# Editing a nanobody against a bacterial RES domain-containing protein

An arginine on a beta strand stood out in this site on a bacterial RES domain-containing protein, bringing positive charge alongside a largely hydrophobic helix face. None of the nanobodies here was made or assayed, and all structures and binding outcomes were computed.

Target sequence: MLVRVWRVVPAGHQAFDGEGTRPFGSRWVPKGLPAIYTSSTLSLAALEFFVHTDPDLLPAHLVAISADVPDDSIVREIALSGLPRTWRKIPAPAELQALGRSWIVAGKTMVLSVPSVVVPVERNYVLNPAHPEFHRIHTGEAQDFSFDPRMWKGKAGGANR

Starting nanobody: EVQLVESGGGLVEAGGSLRLSCVASGLPLSFLSGAWFRQVPGQEREFVSHINSDGSVTYYADSVKGRFTISRDNAKNAMYLQMNELKPDDTAVYYCAADIGASYFPLRLSDVAFWGQGTQVTVSS

Co-folded model of the target and the binder:
């Protein structure tokens, strides 16, 4: 096992199929292609979920899901030094989605390791669930997850339930 | 789509020099590691040289070490192979090759995501 990666999601959205991002696209993968975003640690996965979540709309029940990436033969790593200076911009530069499309079309690997926009010295792992060998990635059982309520100053209820 | 286009091949006498160029389109070359492979008819493609995505790491096959130099210019979206002290045994079709990511190890044939169409190098004795 090379690395265990993590994803935090609402309990009703546990499917490991990348269909949640297909209609809209994401920073690294264009609209129309499935992708699963995971992080190198559960703490990073939680932070990634947190920055995209409206505190007033936080789902009551979250789960953490792990997946095991078996070895480096199925991974390609994008170096932080190779990215354009604007890679953290919102909206992201179009080159990032072009990269993700080229990676999926080339089909050499099913895992793309990218820097986290939130913590650039750390890694997110983008998974291609449509890859023919995706079965080599094994998911663990969903585990209940909740944020420490101190993460939302002056807020009560809803958060971290 | 990613495309790689080689140029600079040709006929040269033994002991001479050539410079191959590979220009990428479709993605910034800074997203890619690069390599040169060569092929003699009837044989498998043979590794020649590798350069990682920012140029900090290079590798050479033993048969070309000290004679060939790989380089890249990410601003021009290009990589190069300077070939000095050419020998008849260097005669081959030379292929530009690339893979996604900052590979710090020589690309294997199975790792190559994108190939150029090749350029002929012929070294006369």
């Amino acid at each position: 096992m090379l690395v265990r990666v993590w994803r935090v999601v609402p309990a009703g959205h546990q499917a490991f199929d990348g269909e949640g991002t297909r209609p809209f696209g994401s920073r690294w993968v264009p609209k129309g292609l499935p992708a699963i975003y995971t992080s190198s640690t559960l703490s990073l996965a939680a932070l990634e979920f947190f920055v995209h979540t409206d505190p007033d709309l936080l789902p009551a029940h979250l789960v953490a899901i792990s997946a095991d990436v078996p070895d480096d033969s199925i991974v390609r790593e994008i170096a932080l030094s190779g990215l354009p200076r604007t890679w953290r911009k919102i909206p992201a530069p179009a080159e990032l989605q072009a990269l993700g499309r080229s990676w999926i079309v080339a089909g050499k690997t099913m895992v793309l390791s990218v820097p986290s926009v939130v913590v650039p010295v750390e890694r997110n792992y983008v998974l291609n669930p449509a890859h023919p060998e995706f079965h080599r990635i094994h998911t663990g059982e969903a585990q209940d997850f909740s944020f420490d309520p101190r993460m939302w100053k002056g807020k009560a209820g809803g958060a971290n339930r | 789509e990613v495309q790689l286009v080689e140029s600079g091949g040709g006929l040269v006498e033994a002991g001479g020099s050539l410079r191959l160029s590979c220009v990428a389109s479709g993605l910034p070359l800074s997203f890619l590691s690069g390599a040169w492979f060569r092929q003699v008819p009837g044989q498998e493609r043979e590794f020649v040289s590798h350069i990682n995505s920012d140029g900090s790491v290079t590798y050479y096959a033993d048969s070309v070490k000290g004679r060939f130099t790989i380089s890249r210019d990410n601003a021009k979206n290009a990589m190069y192979l300077q070939m000095n002290e050419l020998k008849p045994d260097d005669t081959a079709v030379y292929y530009c090759a690339a893979d996604i990511g900052a590979s710090y190890f020589p690309l294997r044939l199975s790792d190559v995501a994108f190939w150029g169409q090749g350029t002929q190098v012929t070294v006369s004795s």

Numbering ran sequentially along each chain. In the binder's CDR1 loop, Leu27 lay against target Ala98, Leu99 and Ser102, Pro28 against Glu95, and Phe31 against Gly82, Leu83, Pro84, Glu95 and Leu99. In CDR3, Asp99 and Asp111 formed salt bridges with target Arg76, Ile100 met target Leu99, Ser102 and Trp103, and Ala102 shared a backbone hydrogen bond with target Glu77.

Each round began from the best design so far and was judged against it. Only improvements were carried forward.

## Round 1: aspartate 99 to glutamate, tyrosine 104 to phenylalanine

What followed these CDR3 edits was a large predicted impairment of binding. The longer Glu99 touched target Arg76 and Lys108 but lacked aspartate's salt bridge, which may have contributed. Binder Phe31 also left target Gly82, while neither ring at 104 made steady contact.

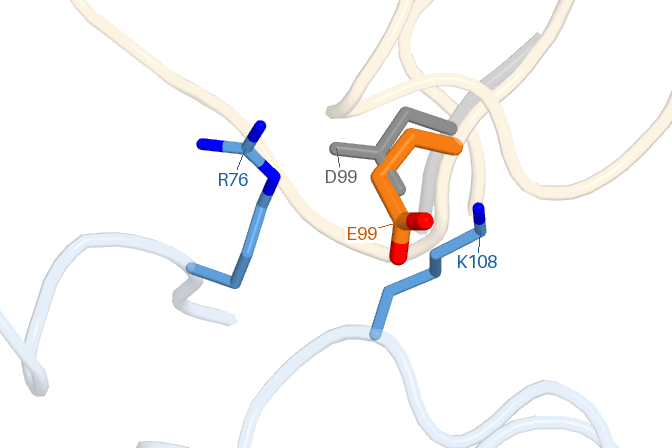
Aspartate 99 to glutamate, with the old side chain in gray, the new in orange, and target Arg76 and Lys108 in blue. In every panel, a dashed line is a polar contact in that particular model; the text goes by what most predictions agree on, which may be fewer bonds.

## Round 2: leucine 27 to methionine, isoleucine 100 to leucine, aspartate 111 to serine

This variant brought a large loss of predicted affinity, and the binder could not be placed reliably. Reshaping side chains that faced target Leu99 while removing an acidic partner of Arg76 may have disturbed both hydrophobic fit and charge pairing.

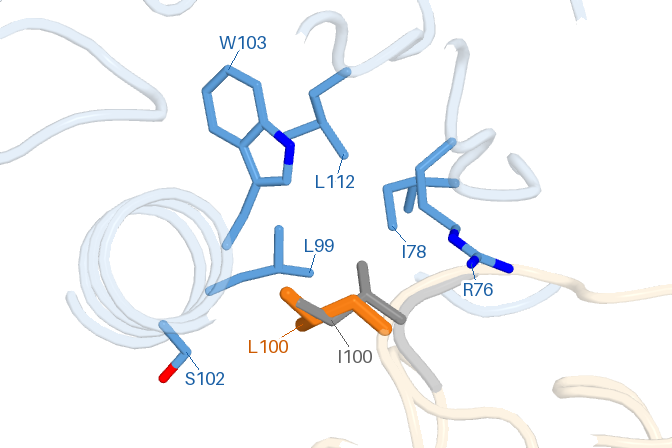
Isoleucine 100 to leucine, near target Leu99, Ser102 and Trp103.

## Round 3: aspartate 99 to glutamate, alanine 102 to threonine, tyrosine 104 to phenylalanine

Under these edits, the modelled interaction was essentially unaffected. Glu99 reached target Lys108 and kept the Arg76 salt bridge, while Thr102 retained alanine's backbone bond. Only threonine distinguished this variant from round 1, so it accounted for the recovery, perhaps by steadying the loop.

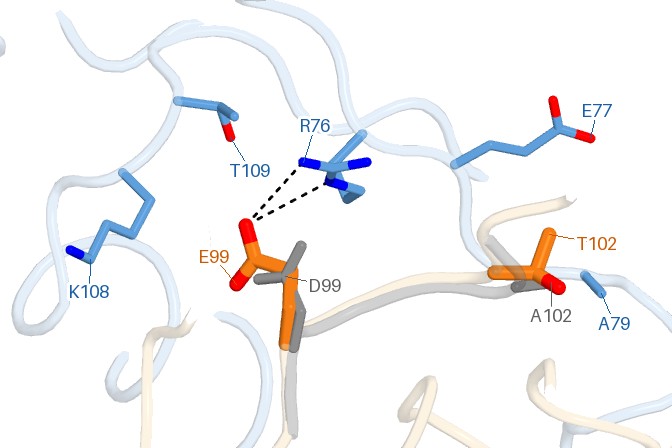
Aspartate 99 to glutamate and alanine 102 to threonine, with target Arg76, Glu77 and Lys108.

## Round 4: proline 28 to leucine, aspartate 99 to tryptophan

In this mutant, predicted binding was greatly diminished, and no dependable complex emerged. Tryptophan could not replace the negative charge beside target Arg76, and leucine removed a rigid ring beside Glu95. Either could have been responsible.

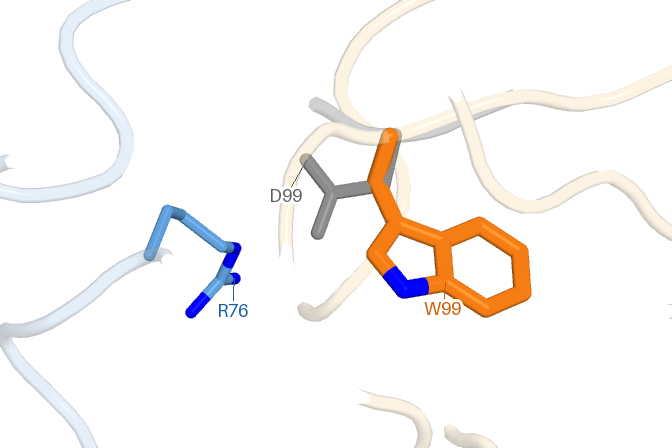
Aspartate 99 to tryptophan beside target Arg76, overlaid on the earlier design's pose.

## Round 5: leucine 27 to phenylalanine, glycine 101 to leucine, phenylalanine 114 to leucine

These edits severely impaired computed binding and left the binder's position uncertain. Gly101 had only grazed target Glu77 and Ile78, possibly with little room for a side chain. The other edits reshaped residues resting on the target helix, around Leu99 and Ala106.

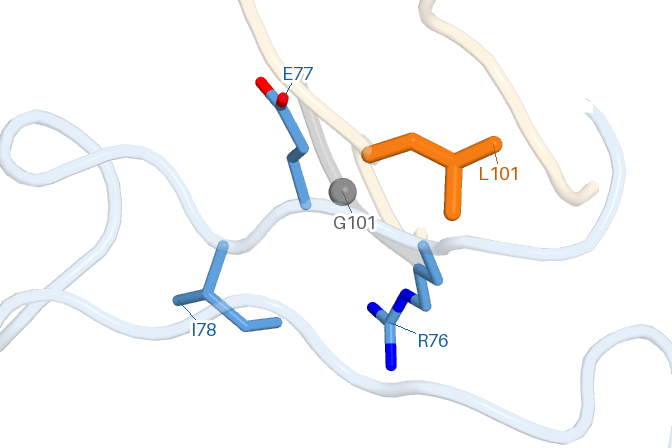
Glycine 101 to leucine, near target Arg76, Glu77 and Ile78.

## Round 6: alanine 102 to threonine, tyrosine 104 to phenylalanine, leucine 107 to threonine

This variant left predicted affinity about level. Thr102, offering a hydroxyl and a methyl, added hydrogen bonds to the backbone of target Glu77 and Ala79 and leaned on Ile78 and Ala79. Binder Ser30 and Phe31 lost their packing against target Gly82, perhaps offsetting this. Positions 104 and 107 still made no lasting contact.

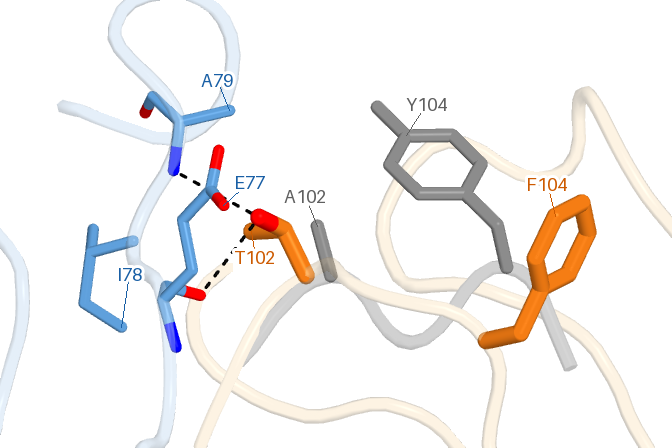
Alanine 102 to threonine and tyrosine 104 to phenylalanine, with target Glu77, Ile78 and Ala79.

## Round 7: alanine 102 to threonine, tyrosine 104 to phenylalanine, phenylalanine 105 to arginine

Under this variant, interaction was predicted to be favoured, and all three edits were kept. Arg105 formed a salt bridge with target Asp72, where phenylalanine had found no steady partner, and Thr102 settled against Glu77. Binder Asp99 and Ala113 gained contact with target Lys108, although Asp99 kept only its salt bridge to Arg76 and binder Phe31 left target Gly82. The new charge pair plausibly helped, but was not tried alone.

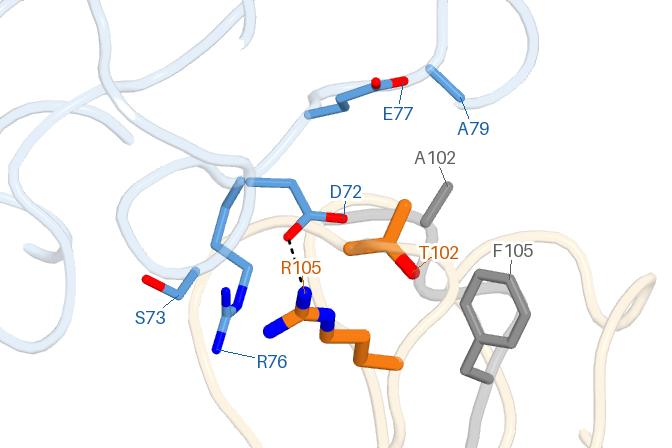
Alanine 102 to threonine and phenylalanine 105 to arginine, with target Asp72, Arg76 and Glu77.

## Round 8: aspartate 99 to glutamate, leucine 107 to threonine, leucine 109 to proline

An enhancement of predicted binding followed, and these edits were carried forward. Glu99 lay along target Arg76 as well as Lys108 and held the salt bridge. Thr107 and Pro109 had no steady partners, so any effect may have come through loop shape.

Elsewhere, binder Thr102 gained a hydrogen bond to the target's Glu77 backbone and contact with Ile78, and binder Pro28 met target Glu95. The gain came despite losing the salt bridges of binder Arg105 and Asp111, and Ser30's packing against target Gly82.

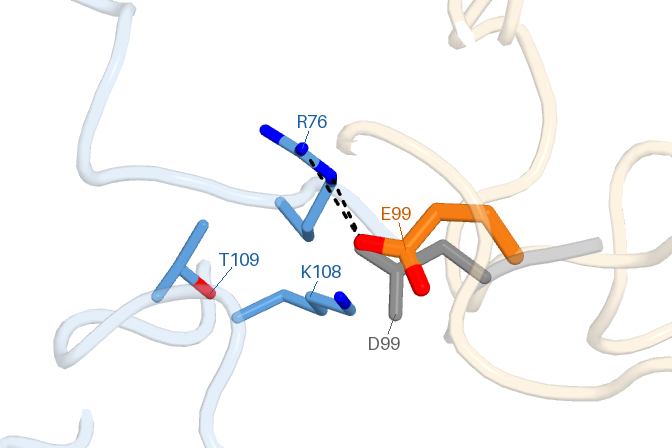
Aspartate 99 to glutamate, with target Arg76, Lys108 and Thr109.

## Round 9: leucine 27 to glutamate, glycine 101 to alanine, threonine 102 to isoleucine

This variant produced a steep loss of predicted affinity, with no trustworthy placement. Glutamate put charge where leucine had covered the nonpolar target Ala98 and Leu99. Isoleucine removed the hydroxyl facing the target backbone, and alanine added bulk next door. Any of these could have hurt.

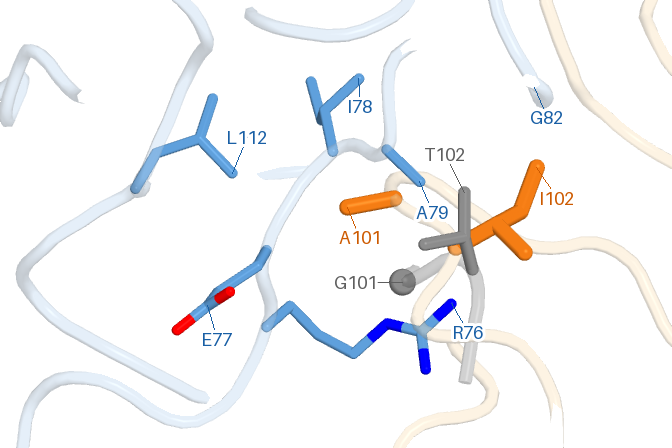
Threonine 102 to isoleucine and glycine 101 to alanine, near target Glu77, Ile78 and Ala79.

## Round 10: proline 106 to leucine, arginine 108 to aspartate

With these edits, the modelled interaction was favoured, and both joined the best design so far. Neither position steadily touched the target before or after, so direct contacts did not explain the gain. Binder Asp111 recovered its salt bridge with target Arg76, while Thr102 eased off target Ala79. A rearranged or more negative CDR3 may have suited the basic patch.

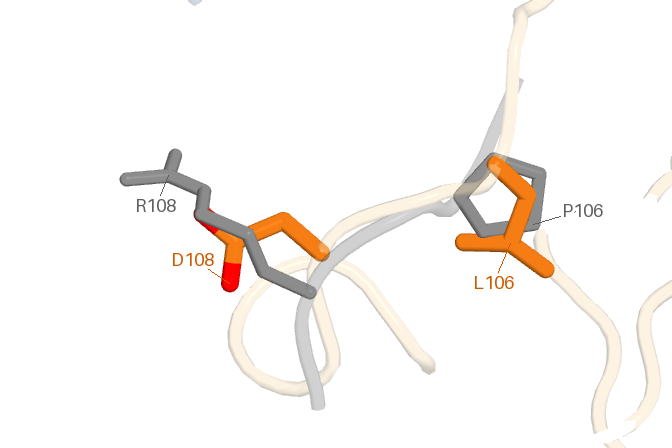
Proline 106 to leucine and arginine 108 to aspartate, with no target residue near enough to draw.

## Round 11: phenylalanine 31 to methionine, threonine 102 to lysine

This mutant's computed binding was sharply diminished, and its docking was unresolved. Methionine replaced a flat ring seated among target Leu83, Pro84, Glu95 and Leu99, while lysine was probably too long to reproduce threonine's hydrogen bonds.

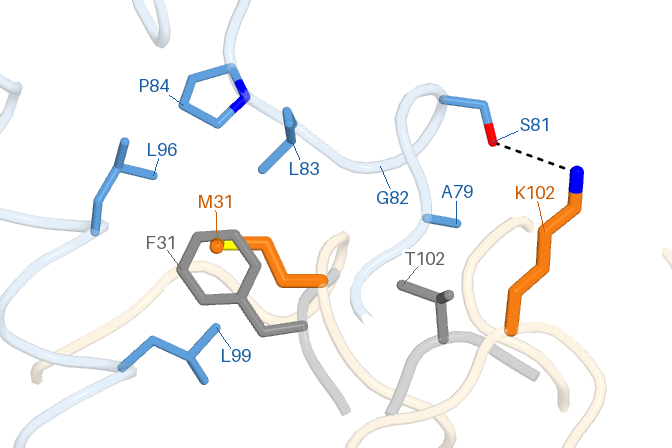
Phenylalanine 31 to methionine and threonine 102 to lysine, near target Ala79, Leu83, Pro84 and Leu99.

## Round 12: glutamate 99 to aspartate, threonine 102 to alanine, phenylalanine 104 to tyrosine

Restoring these starting residues led to a large predicted impairment. The salt bridge to target Arg76 and the backbone pairing with Glu77 survived. However, Asp99 no longer reached target Lys108, Ala102 lacked threonine's extra bonds and Ile78 contact, and Tyr104 did not rest on Arg76 as phenylalanine had come to do. Together, those additional contacts appeared to matter.

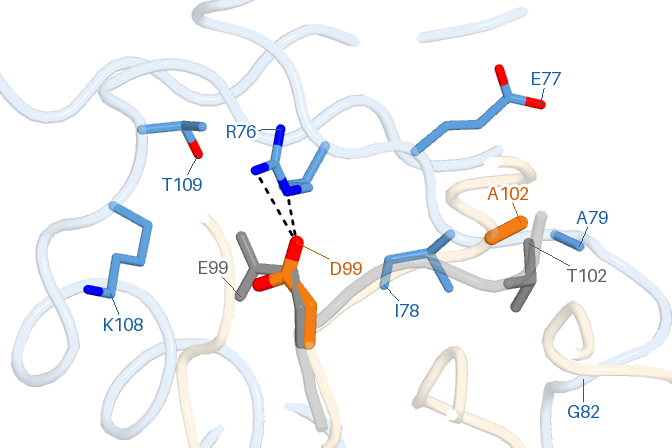
Threonine 102 to alanine and glutamate 99 to aspartate, with target Arg76, Glu77 and Lys108.

## Round 13: phenylalanine 104 to glutamate, alanine 113 to glutamine

This variant showed a large loss of expected affinity. Despite its complementary charge, Glu104 did not take over the ring's contact with target Arg76. Binder Glu99 lost its packing, and Thr102 a hydrogen bond. Gln113 engaged target Ala106 and Lys108 more fully than alanine, and binder Asp54 bonded to target Ser81, but these evidently did not compensate.

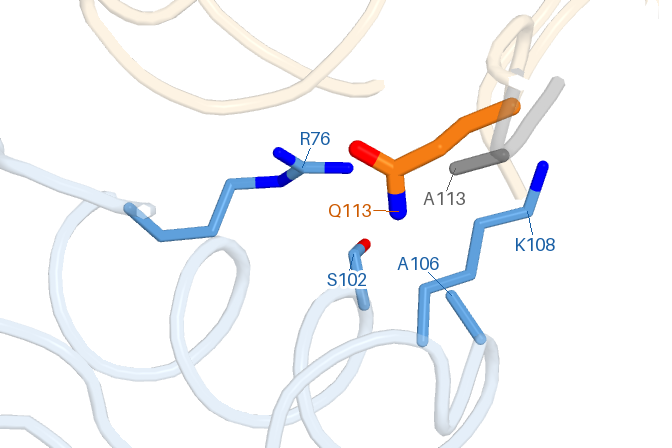
Alanine 113 to glutamine, near target Ala106 and Lys108.

## Round 14: threonine 102 to glycine, phenylalanine 104 to isoleucine, phenylalanine 114 to valine

Under these edits, interaction was predicted to be strongly disfavoured, and no clear binding arrangement remained. Every side chain shrank, probably withdrawing support from the target's strand, at Arg76 to Ile78, and its helix, at Ala106.

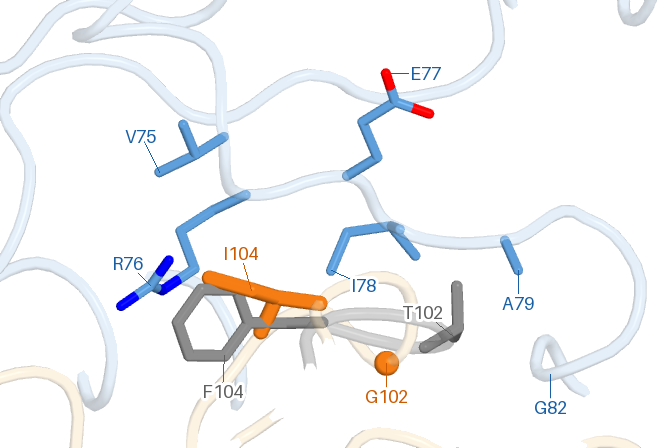
Threonine 102 to glycine and phenylalanine 104 to isoleucine, near target Arg76, Glu77 and Ile78.

## Round 15: proline 28 to arginine, glutamate 99 to tryptophan, threonine 102 to histidine

In this mutant, modelled binding fell greatly, and the complex was too uncertain to read. Bulky rings replaced the acid at target Arg76 and the small hydroxyl beside Glu77, which may have outweighed any attraction between Arg28 and target Glu95.

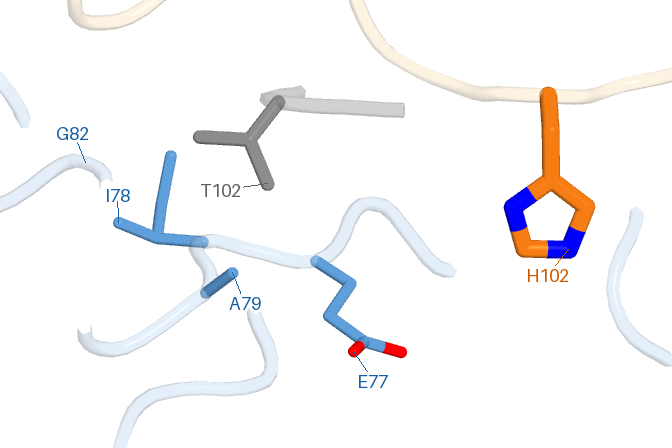
Threonine 102 to histidine near target Glu77, Ile78 and Ala79, overlaid on the earlier design's pose.

## Round 16: glycine 26 to methionine, threonine 102 to aspartate, phenylalanine 104 to leucine

A severe impairment of predicted binding followed these edits. Asp102 kept only the backbone pairing with target Glu77, perhaps because a carboxylate cannot donate hydrogen bonds as threonine does. Target Arg76 lost its contact with binder position 104 and its bridge to Asp111. Met26 found no partner where glycine had brushed target Ala98.

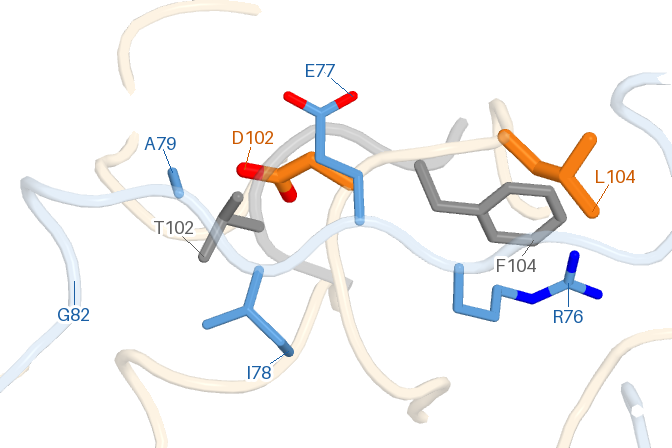
Threonine 102 to aspartate and phenylalanine 104 to leucine, with target Arg76, Glu77 and Ala79.

## Round 17: proline 28 to valine, serine 30 to phenylalanine

This CDR1 variant gave a loss of predicted affinity. Phe30 spread over target Gly82, Leu83 and Pro84, where serine had only skimmed Gly82, but Val28 dropped proline's contact with Glu95. Proline's fit or rigidity may have been worth more than the added surface.

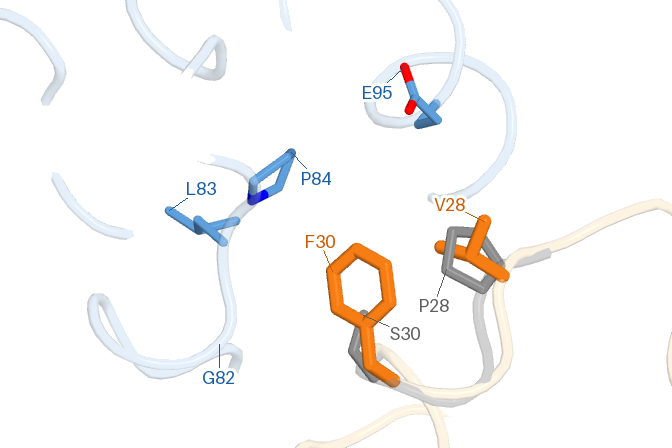
Serine 30 to phenylalanine and proline 28 to valine, with target Gly82, Leu83, Pro84 and Glu95.

## Round 18: threonine 102 to valine, serine 110 to alanine, alanine 113 to proline

Under this variant, the computed interaction was heavily disfavoured. Valine, shaped like threonine but without its hydroxyl, retained only the backbone pairing with target Glu77. Ala110 preserved a backbone bond to target Lys108, and Pro113 pressed against that lysine as binder Glu99 left it. Binder Phe104 and Asp111 also lost target Arg76, suggesting a wider shift in CDR3.

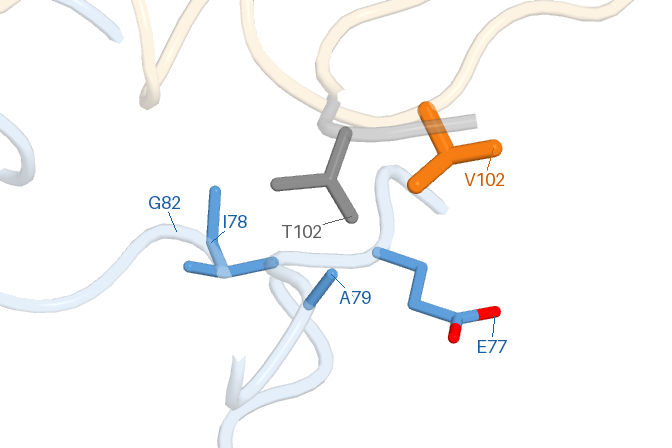
Threonine 102 to valine, near target Glu77, Ile78 and Ala79.

## The resulting design and the target's preferences

The best design overall came from round 10 and was predicted to bind far better than the start. It carried Glu99, Thr102, Phe104, Arg105, Leu106, Thr107, Asp108 and Pro109, all in CDR3.

Final nanobody: EVQLVESGGGLVEAGGSLRLSCVASGLPLSFLSGAWFRQVPGQEREFVSHINSDGSVTYYADSVKGRFTISRDNAKNAMYLQMNELKPDDTAVYYCAAEIGTSFRLTDPSDVAFWGQGTQVTVSS

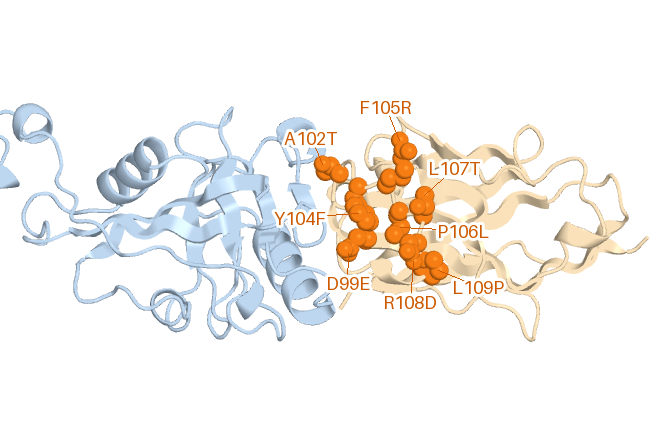
The final complex, with the target pale blue, the binder pale orange, and side chains differing from the start as orange spheres.

The predictions favoured nonpolar side chains along the target's helix and neighbouring loop, supplied by binder Leu27, Pro28, Phe31, Ile100 and Phe114. Around target Arg76, they favoured acids at binder 99 and 111 with phenylalanine at 104, while Glu99 and the backbone at 110 and 112 held target Lys108. Glutamate at 99 did well only alongside threonine at 102, whose small, hydroxyl-bearing side chain suited the exposed target backbone from Glu77 to Ala79.

Although the edits came in groups, the predictions argued against replacing that threonine, enlarging binder Gly101, putting tryptophan at 99, or giving up the nonpolar residues already seated on the target.